# Editing a nanobody against an MPN domain-containing protein from Ereboglobus luteus

Target sequence: MRPFCAGAEVEKFWVLCLNRKNRLLKLVELSSGTATQALAGTREIFREALREGAVGIICAHNHPSGDPMPSAQDIQTTRRIREGAKVVGIDLIDHVIVGEAANDPAGAGWYSFKMAGLL

Starting nanobody, numbered sequentially along the chain: QVQLVESGGGLVQVGGSLRLSCVVSGSNFSSYNVGWYRQAPGKRREMVADILSYGLTIYAGSVKGRFTISRDNAKKTSYLQMNNVKPEDTGVYYCRLSGRDDYWGQGTQVTVSS

In silico complex, binder last:
Amino acid sequence: MRPFCAGAEVEKFWVLCLNRKNRLLKLVELSSGTATQALAGTREIFREALREGAVGIICAHNHPSGDPMPSAQDIQTTRRIREGAKVVGIDLIDHVIVGEAANDPAGAGWYSFKMAGLL
Amino acid sequence: QVQLVESGGGLVQVGGSLRLSCVVSGSNFSSYNVGWYRQAPGKRREMVADILSYGLTIYAGSVKGRFTISRDNAKKTSYLQMNNVKPEDTGVYYCRLSGRDDYWGQGTQVTVSS
């Protein structure tokens, strides 16, 4: 799996496209305008995932503030991605938000929707 | 009784390498995320690296390109390969198992000498 590092200066959104054995087929970085437009971003996610023949995806994005807690928009976007994944037969394995350990009271600096029970 | 036992700590010279190991017993290791955290004197504990149950790795910016986390689910073991170490890497390194529950090891001391 590809590593993700804290400290990115701009919000970016990635999609990891996976095969049946959870092996990476492609890492897709969404355009920044697409990342802020939930409907358009969902189309791009599934266009790329289907093009690669993915059966599962992991979504990841960073918060430049360093705070990895999800916003209300992050939660709504995650729900839309999950519903789209169900329709196209792709498993949304997780959505991970990467921040900085200094800005996370737990000291980890990342948040997993799967661990939080929000998938 | 989940137990996490770190080993491999010690004295290492600046620019050197060290490999830490964390052996886990008493859990379904493969279902948990595994991480390495460190605490220097007078500082708060901070994440160094995490490897999630499905294989995604996350690193602190301060260790990017120098440290590599891995896991061996068959051996219930995580490794932290520390290369090109710096004085600021000095501290106690803790193994963390996170998921449904959260477990910590006792820690292993790493001291980087010039």

Nothing here is measured: every structure and every outcome is a computed prediction.

## Step 1: Thr57Ile/Tyr59Val

The Thr57Ile/Tyr59Val change in the binder's CDR2 seems to help predicted binding. Before and after, both positions rest against target Pro3 and form backbone hydrogen bonds with target Phe4, although position 59 gives up its backbone bond to target Ala6. Isoleucine and valine favor extended strands, which may suit this pairing, but neither edit can be credited alone. The variant becomes the template, the best design so far and the base for further edits.

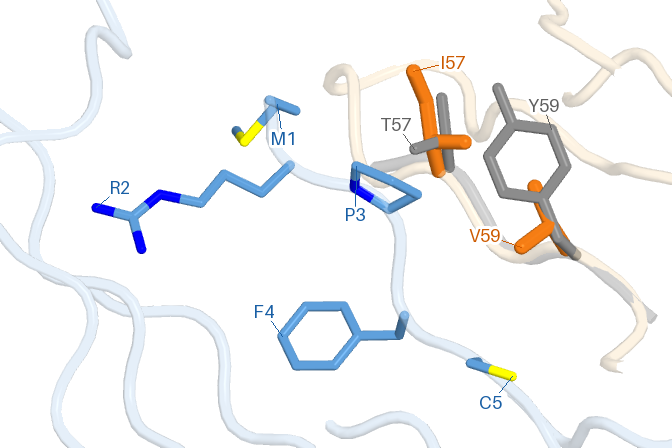
Thr57Ile/Tyr59Val beside target Pro3, Phe4 and Cys5, with old side chains gray, new ones orange and target residues blue. Each close-up shows one of several predicted models, with close polar atoms joined by dashes; the text counts only contacts that most of the models share.

## Step 2: Asp50Ser

With Asp50Ser in CDR2, the modelled interface is likely worse than the template's. Serine keeps aspartate's hydrogen bond and close contact with target Trp110. Elsewhere, binder Asn33, Tyr37 and Ile58 gain contacts, while binder Met47 loses its hold on target Gly107 and Ala108. That trade may be unfavorable in this template, which keeps Asp50.

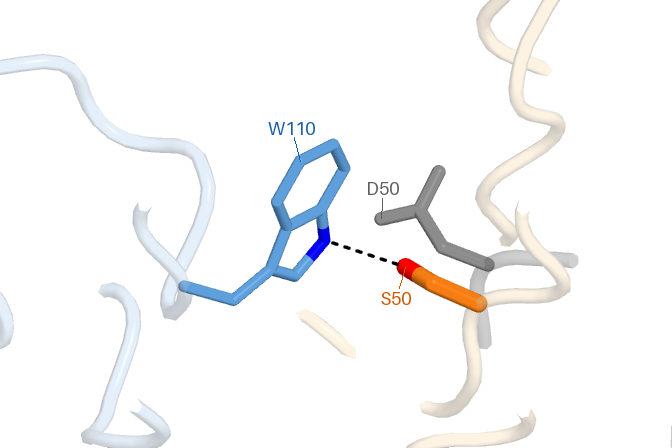
Asp50Ser next to target Trp110.

## Step 3: Ile58Trp

Ile58Trp sharply reduces predicted target engagement. In the template, this CDR2 isoleucine lies against target Trp110; with tryptophan, the binder has no reliable placement. The large, rigid indole probably fits poorly in a space that suits isoleucine. The edit is dropped.

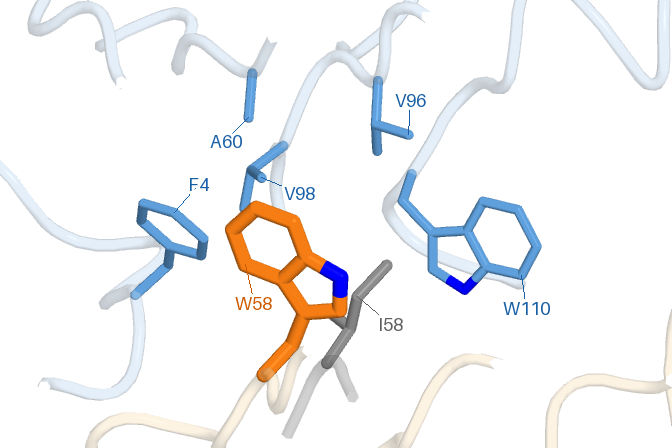
Ile58Trp among target Phe4, Val96, Val98 and Trp110.

## Step 4: Asn33Ser/Leu52Ile

Built from the template, the Asn33Ser/Leu52Ile variant is predicted to be a much weaker binder. In CDR1, Ser33 meets target Trp110, which asparagine only grazed. In CDR2, Ile52 keeps leucine's contact with that ring and adds target Val96. However, binder Met47 loses target Gly107 and Ala108. These mixed changes do not explain so large a drop, and neither edit is kept.

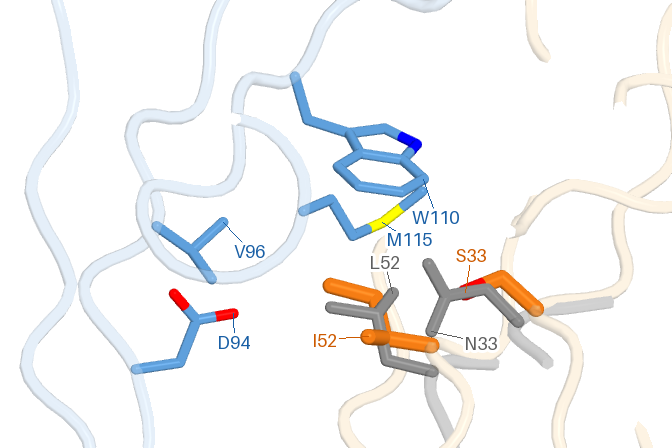
Asn33Ser/Leu52Ile near target Val96, Trp110 and Met115.

## Step 5: Ile57Met/Ile58Pro

The Ile57Met/Ile58Pro change seems to hurt predicted binding badly. The template's isoleucines contact target Pro3, Phe4 and Trp110, whereas the variant yields no trustworthy complex. Proline restricts the backbone and may distort the stretch that pairs with target Phe4, though methionine could share the blame. Both isoleucines stay.

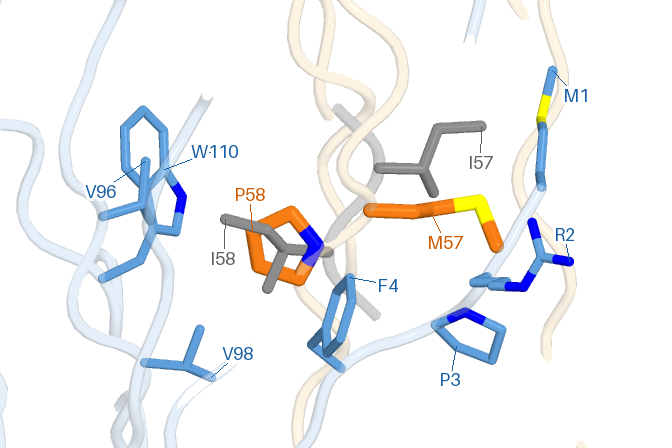
Ile57Met/Ile58Pro with target Pro3, Phe4, Val98 and Trp110.

## Step 6: Ile57Phe/Gly99Ile

The computed interface for Ile57Phe/Gly99Ile is likely far worse than the template's. Phe57 only skims target Arg2 and Phe4, losing the contact with target Pro3, and both it and binder Val59 lose their backbone bonds to Phe4. In CDR3, position 99 remains at the fringe of target Met115. The broken pairing looks the likelier cause, and the template stands.

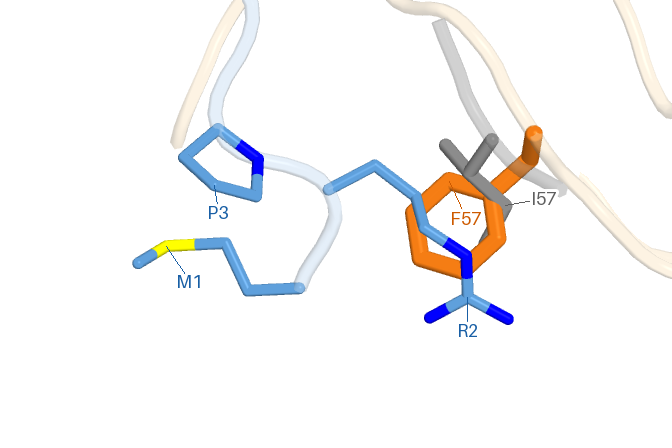
Ile57Phe beside target Met1, Arg2 and Pro3.

## Step 7: Ser53Asp

Ser53Asp improves predicted target engagement. The CDR2 serine hardly reaches target Lys114, but aspartate forms a salt bridge with it, and the neighboring binder Tyr54 now leans against the same lysine. A negative charge facing a positive one plausibly explains the gain, perhaps also by steadying the flexible lysine beside the tyrosine ring. Asp53 joins the template.

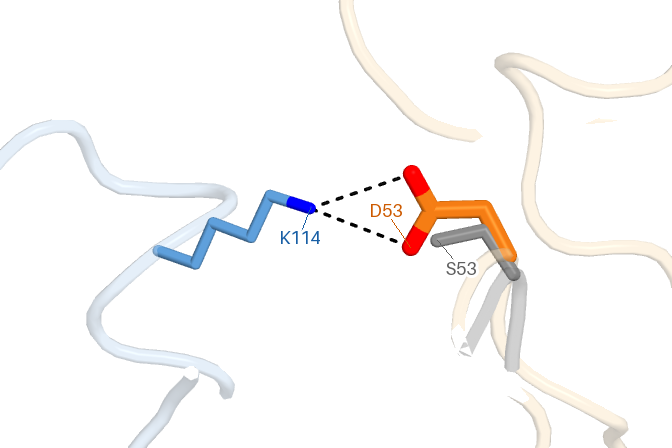
Ser53Asp next to target Lys114.

## Step 8: Asn33Ala/Asp50Ser/Ser98Ile

The Asn33Ala/Asp50Ser/Ser98Ile variant is expected to bind more strongly than its template. Where polar side chains made only glancing contact, Ala33 sits against target Trp110 and Met115, and Ile98 in CDR3 meets Trp110. Ser50 preserves the hydrogen bond to that tryptophan.

Binder Tyr37 gains contact with target Ala101 and a hydrogen bond to the target backbone at Ala108, and binder Arg96 bonds to it at Ala106. Binder Met47 lets go of target Gly107 and Ala108. More hydrophobic cover for Trp110 may drive the improvement, and all three edits enter the template.

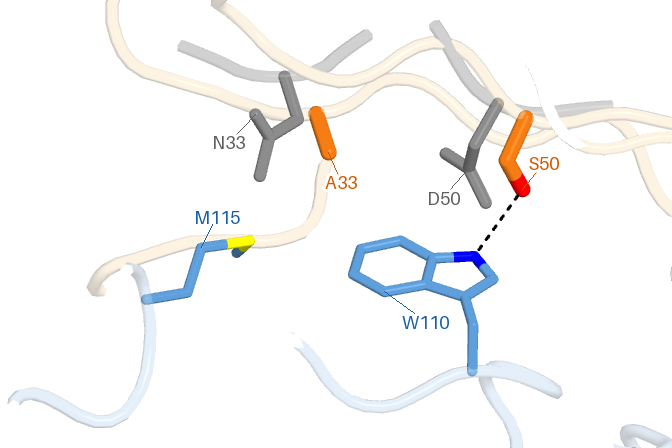
Asn33Ala and Asp50Ser near target Trp110 and Met115.

## Step 9: Ser50Asp

The Ser50Asp reversal seems to hurt predicted binding. Either residue touches and hydrogen-bonds to target Trp110. With aspartate, though, binder Tyr37 loses target Ala101 and its bond to target Ala108, and binder Arg96 loses a bond to the backbone of target Gly107. Ser50 stays. Since aspartate fares better in step 2, the preference here apparently depends on the surrounding binder residues.

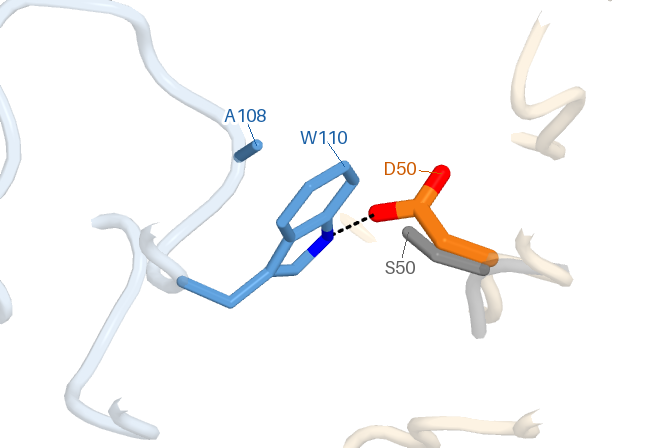
Ser50Asp with target Ala108 and Trp110.

## Step 10: Leu52Val

With Leu52Val, the predicted interface is likely poorer than the template's. Both side chains lie against target Trp110, so the contacts offer no clear explanation. Valine, like the isoleucine in step 4, branches close to the backbone, a shape that may suit this spot less well. Leucine remains.

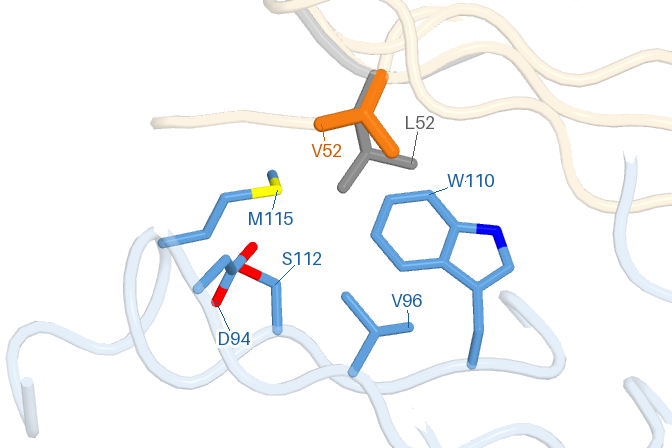
Leu52Val among target Val96, Trp110, Ser112 and Met115.

## Step 11: Ala33Gly/Leu56Ile/Arg96Glu

Modelled target engagement falls steeply with Ala33Gly/Leu56Ile/Arg96Glu. No dependable bound arrangement emerges. In the template, Ala33 touches target Trp110 and Met115, Leu56 covers target Val96, and Arg96 bonds to the target backbone at Ala106 and Gly107. Glutamate cannot donate those hydrogen bonds, glycine removes a methyl group and isoleucine changes the branching. Any of these could matter, and none is kept.

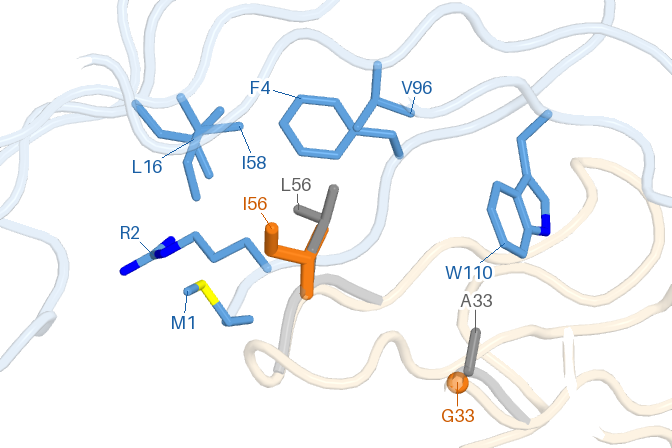
Ala33Gly and Leu56Ile, laid onto the template's pose, near target Phe4, Val96 and Trp110.

## Step 12: Ala33Gly/Gly55Leu

Made from the same template, Ala33Gly/Gly55Leu is predicted to be a far weaker binder. Gly33 retains little of alanine's contact with target Trp110 and Met115, while Leu55 in CDR2 settles against target Met1, which glycine only brushed. Among other shifts, binder Tyr54 loses its hydrogen bond to target Asp94, and binder Tyr37 trades packing against target Ala101 and Ala108 for a bond to target Gly107. The losses seem to outweigh the gains, and both edits are discarded.

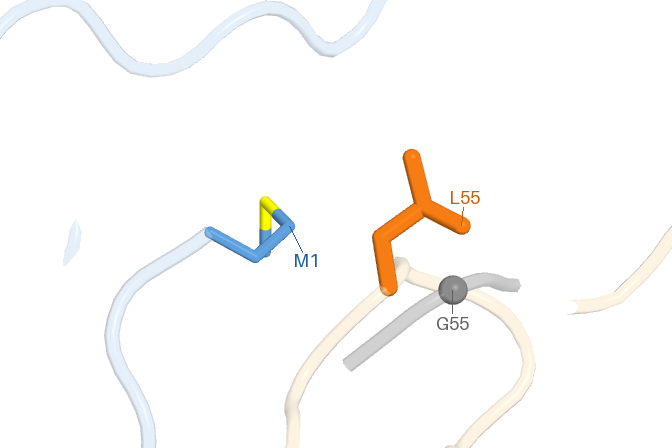
Gly55Leu beside target Met1.

## Step 13: Gly55Leu/Ile57Leu/Val59Ala

The Gly55Leu/Ile57Leu/Val59Ala change appears to do major harm to predicted binding. Leu55 scarcely reaches target Met1, Leu57 keeps isoleucine's contacts, and Ala59 loses target Pro3 while still pairing with target Phe4. That hardly accounts for the result. Gly55Leu also appears in step 12, so the loop may need glycine's backbone freedom, but the edit is not isolated. The template is unchanged.

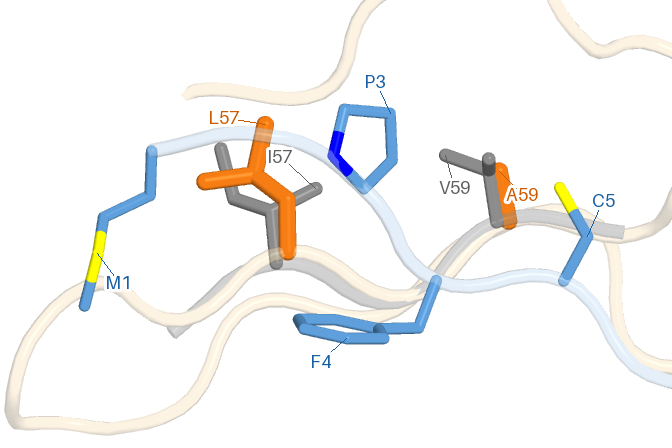
Ile57Leu and Val59Ala alongside target Pro3, Phe4 and Cys5.

## Step 14: Ile57Val/Ile58Phe/Arg96Gly

The modelled interface for Ile57Val/Ile58Phe/Arg96Gly is likely much worse than the template's. Phe58 still meets target Trp110 but swaps target Val98 for Val96. Binder Val57 and Gly96 make no lasting contact, and binder Val59 loses its bond to target Phe4. Releasing the target backbone at Phe4, Ala106 and Gly107 probably contributes, and the edits are set aside.

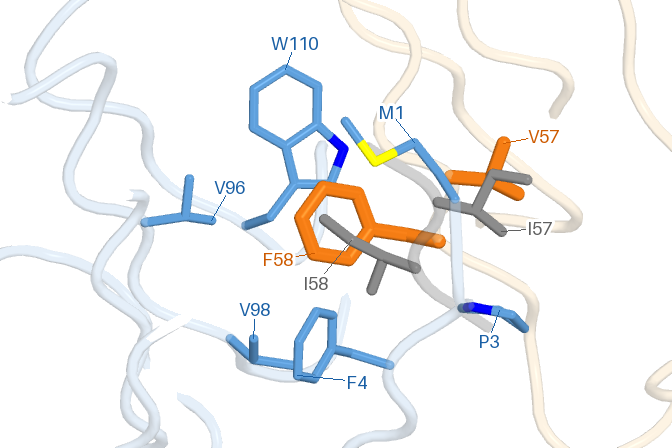
Ile57Val and Ile58Phe with target Pro3, Phe4, Val96, Val98 and Trp110.

## Step 15: Val59Ser

Val59Ser leaves predicted target engagement comparable to the template's. Serine gives up valine's contact with target Pro3 and backbone bond to target Phe4, and merely brushes target Cys5 and Ala6. The lack of a clear penalty suggests that this end of the pairing bears little load. The template keeps valine.

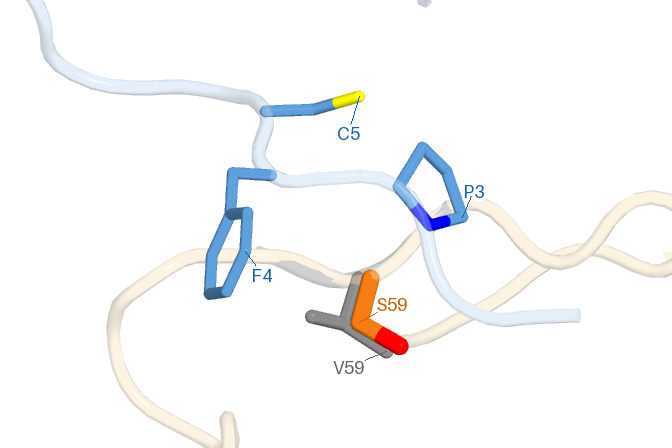
Val59Ser beside target Pro3, Phe4 and Cys5.

## Step 16: Tyr54Arg

Derived from the template, the Tyr54Arg variant is computed to bind far more weakly. The CDR2 tyrosine nestles against the target's Ile58, Ile93, Asp94 and Lys114 and hydrogen-bonds to Asp94. With arginine, no convincing complex forms. Although arginine could in principle pair with Asp94, it removes the aromatic ring and brings positive charge toward Lys114, both plausible costs. Tyrosine stays.

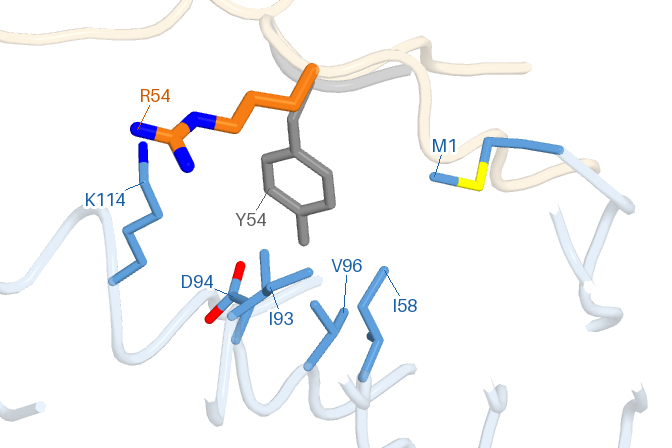
Tyr54Arg, laid onto the template's pose, among target Ile58, Ile93, Asp94 and Lys114.

## Step 17: Val59Ile

The Val59Ile change seems to make little difference to predicted binding. Isoleucine keeps the backbone bond to target Phe4 and gains another to target Ala6, but loses contact with target Pro3. This again suggests a tolerant position, and the edit is not adopted.

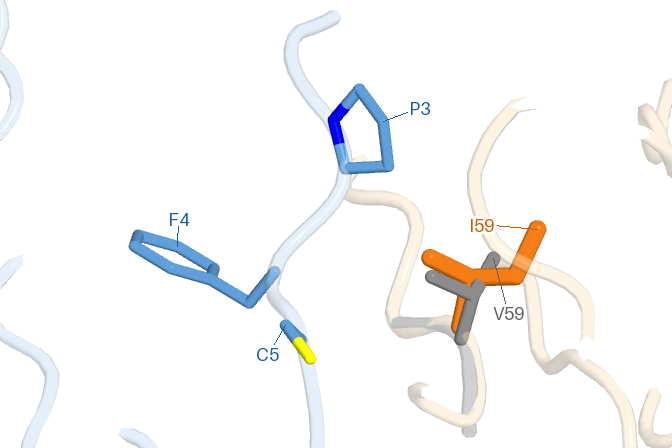
Val59Ile near target Pro3, Phe4 and Cys5.

## Step 18: Leu52Asp/Leu56Pro/Ile57Arg

With Leu52Asp/Leu56Pro/Ile57Arg, the computed interface is likely far poorer than the template's. The original residues cover target Trp110, Val96 and Pro3, respectively, and the variant cannot be placed with any certainty. Charges probably suit these nonpolar surfaces badly, and proline may bend the CDR2 backbone. None of the edits carries forward.

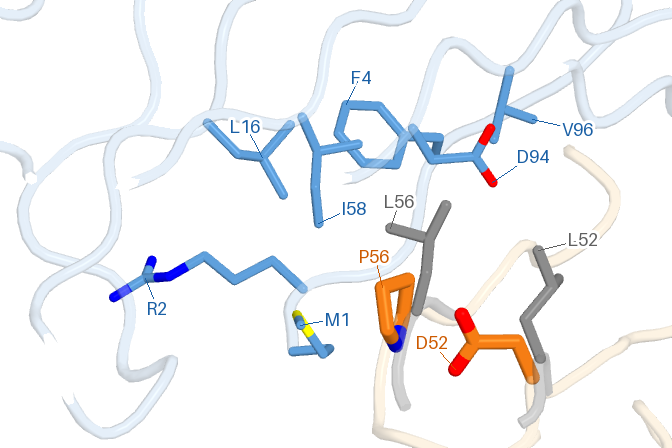
Leu52Asp and Leu56Pro, laid onto the template's pose, near target Phe4, Asp94 and Val96.

## The final design: Asn33Ala/Asp50Ser/Ser53Asp/Thr57Ile/Tyr59Val/Ser98Ile

The best design overall is the template from step 8, which also carries the edits from steps 1 and 7. It is predicted to bind far better than the starting nanobody, and its interface is modelled with confidence.

Final sequence: QVQLVESGGGLVQVGGSLRLSCVVSGSNFSSYAVGWYRQAPGKRREMVASILDYGLIIVAGSVKGRFTISRDNAKKTSYLQMNNVKPEDTGVYYCRLIGRDDYWGQGTQVTVSS

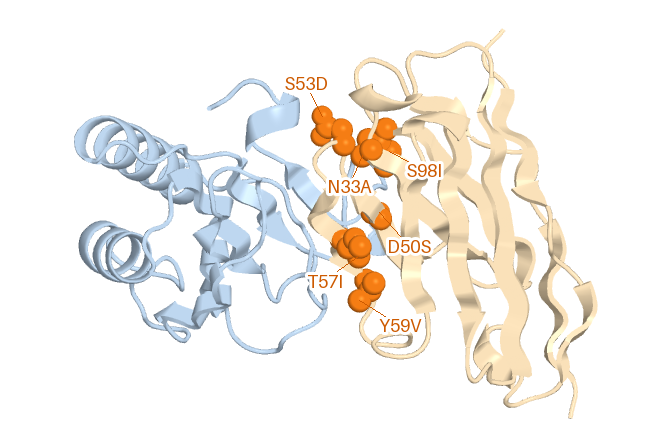
The whole final complex, with the target pale blue, the binder pale orange and side chains that differ from the start as orange spheres.

## What this target wants from a binder

The predictions favor a largely hydrophobic surround for target Trp110, supplied by binder Ala33, Leu52, Ile58 and Ile98. Binder position 50 adds a hydrogen bond, with serine preferred over aspartate only in the later template.

At target Lys114, they favor a negative charge at binder position 53. Next to it belongs tyrosine at 54, whose ring meets target Ile58 and Ile93 and which hydrogen-bonds to target Asp94.

The favored design also holds the target's backbone. Binder Ile57 and Val59 pair with target Phe4, while binder Leu56 covers target Val96. Binder Tyr37, Arg44 and Arg96 bond to the target backbone at Ala102 and from Ala106 to Ala108. Position 59 is forgiving, with valine, serine and isoleucine faring about equally.

The clearest things to avoid in the binder are tryptophan at 58, arginine at 54 and, less severely, valine at 52. Combined edits argue more tentatively against proline or charge in CDR2's hydrophobic positions, phenylalanine at 57 or 58, glycine at 33, leucine at 55 and the loss of Arg96.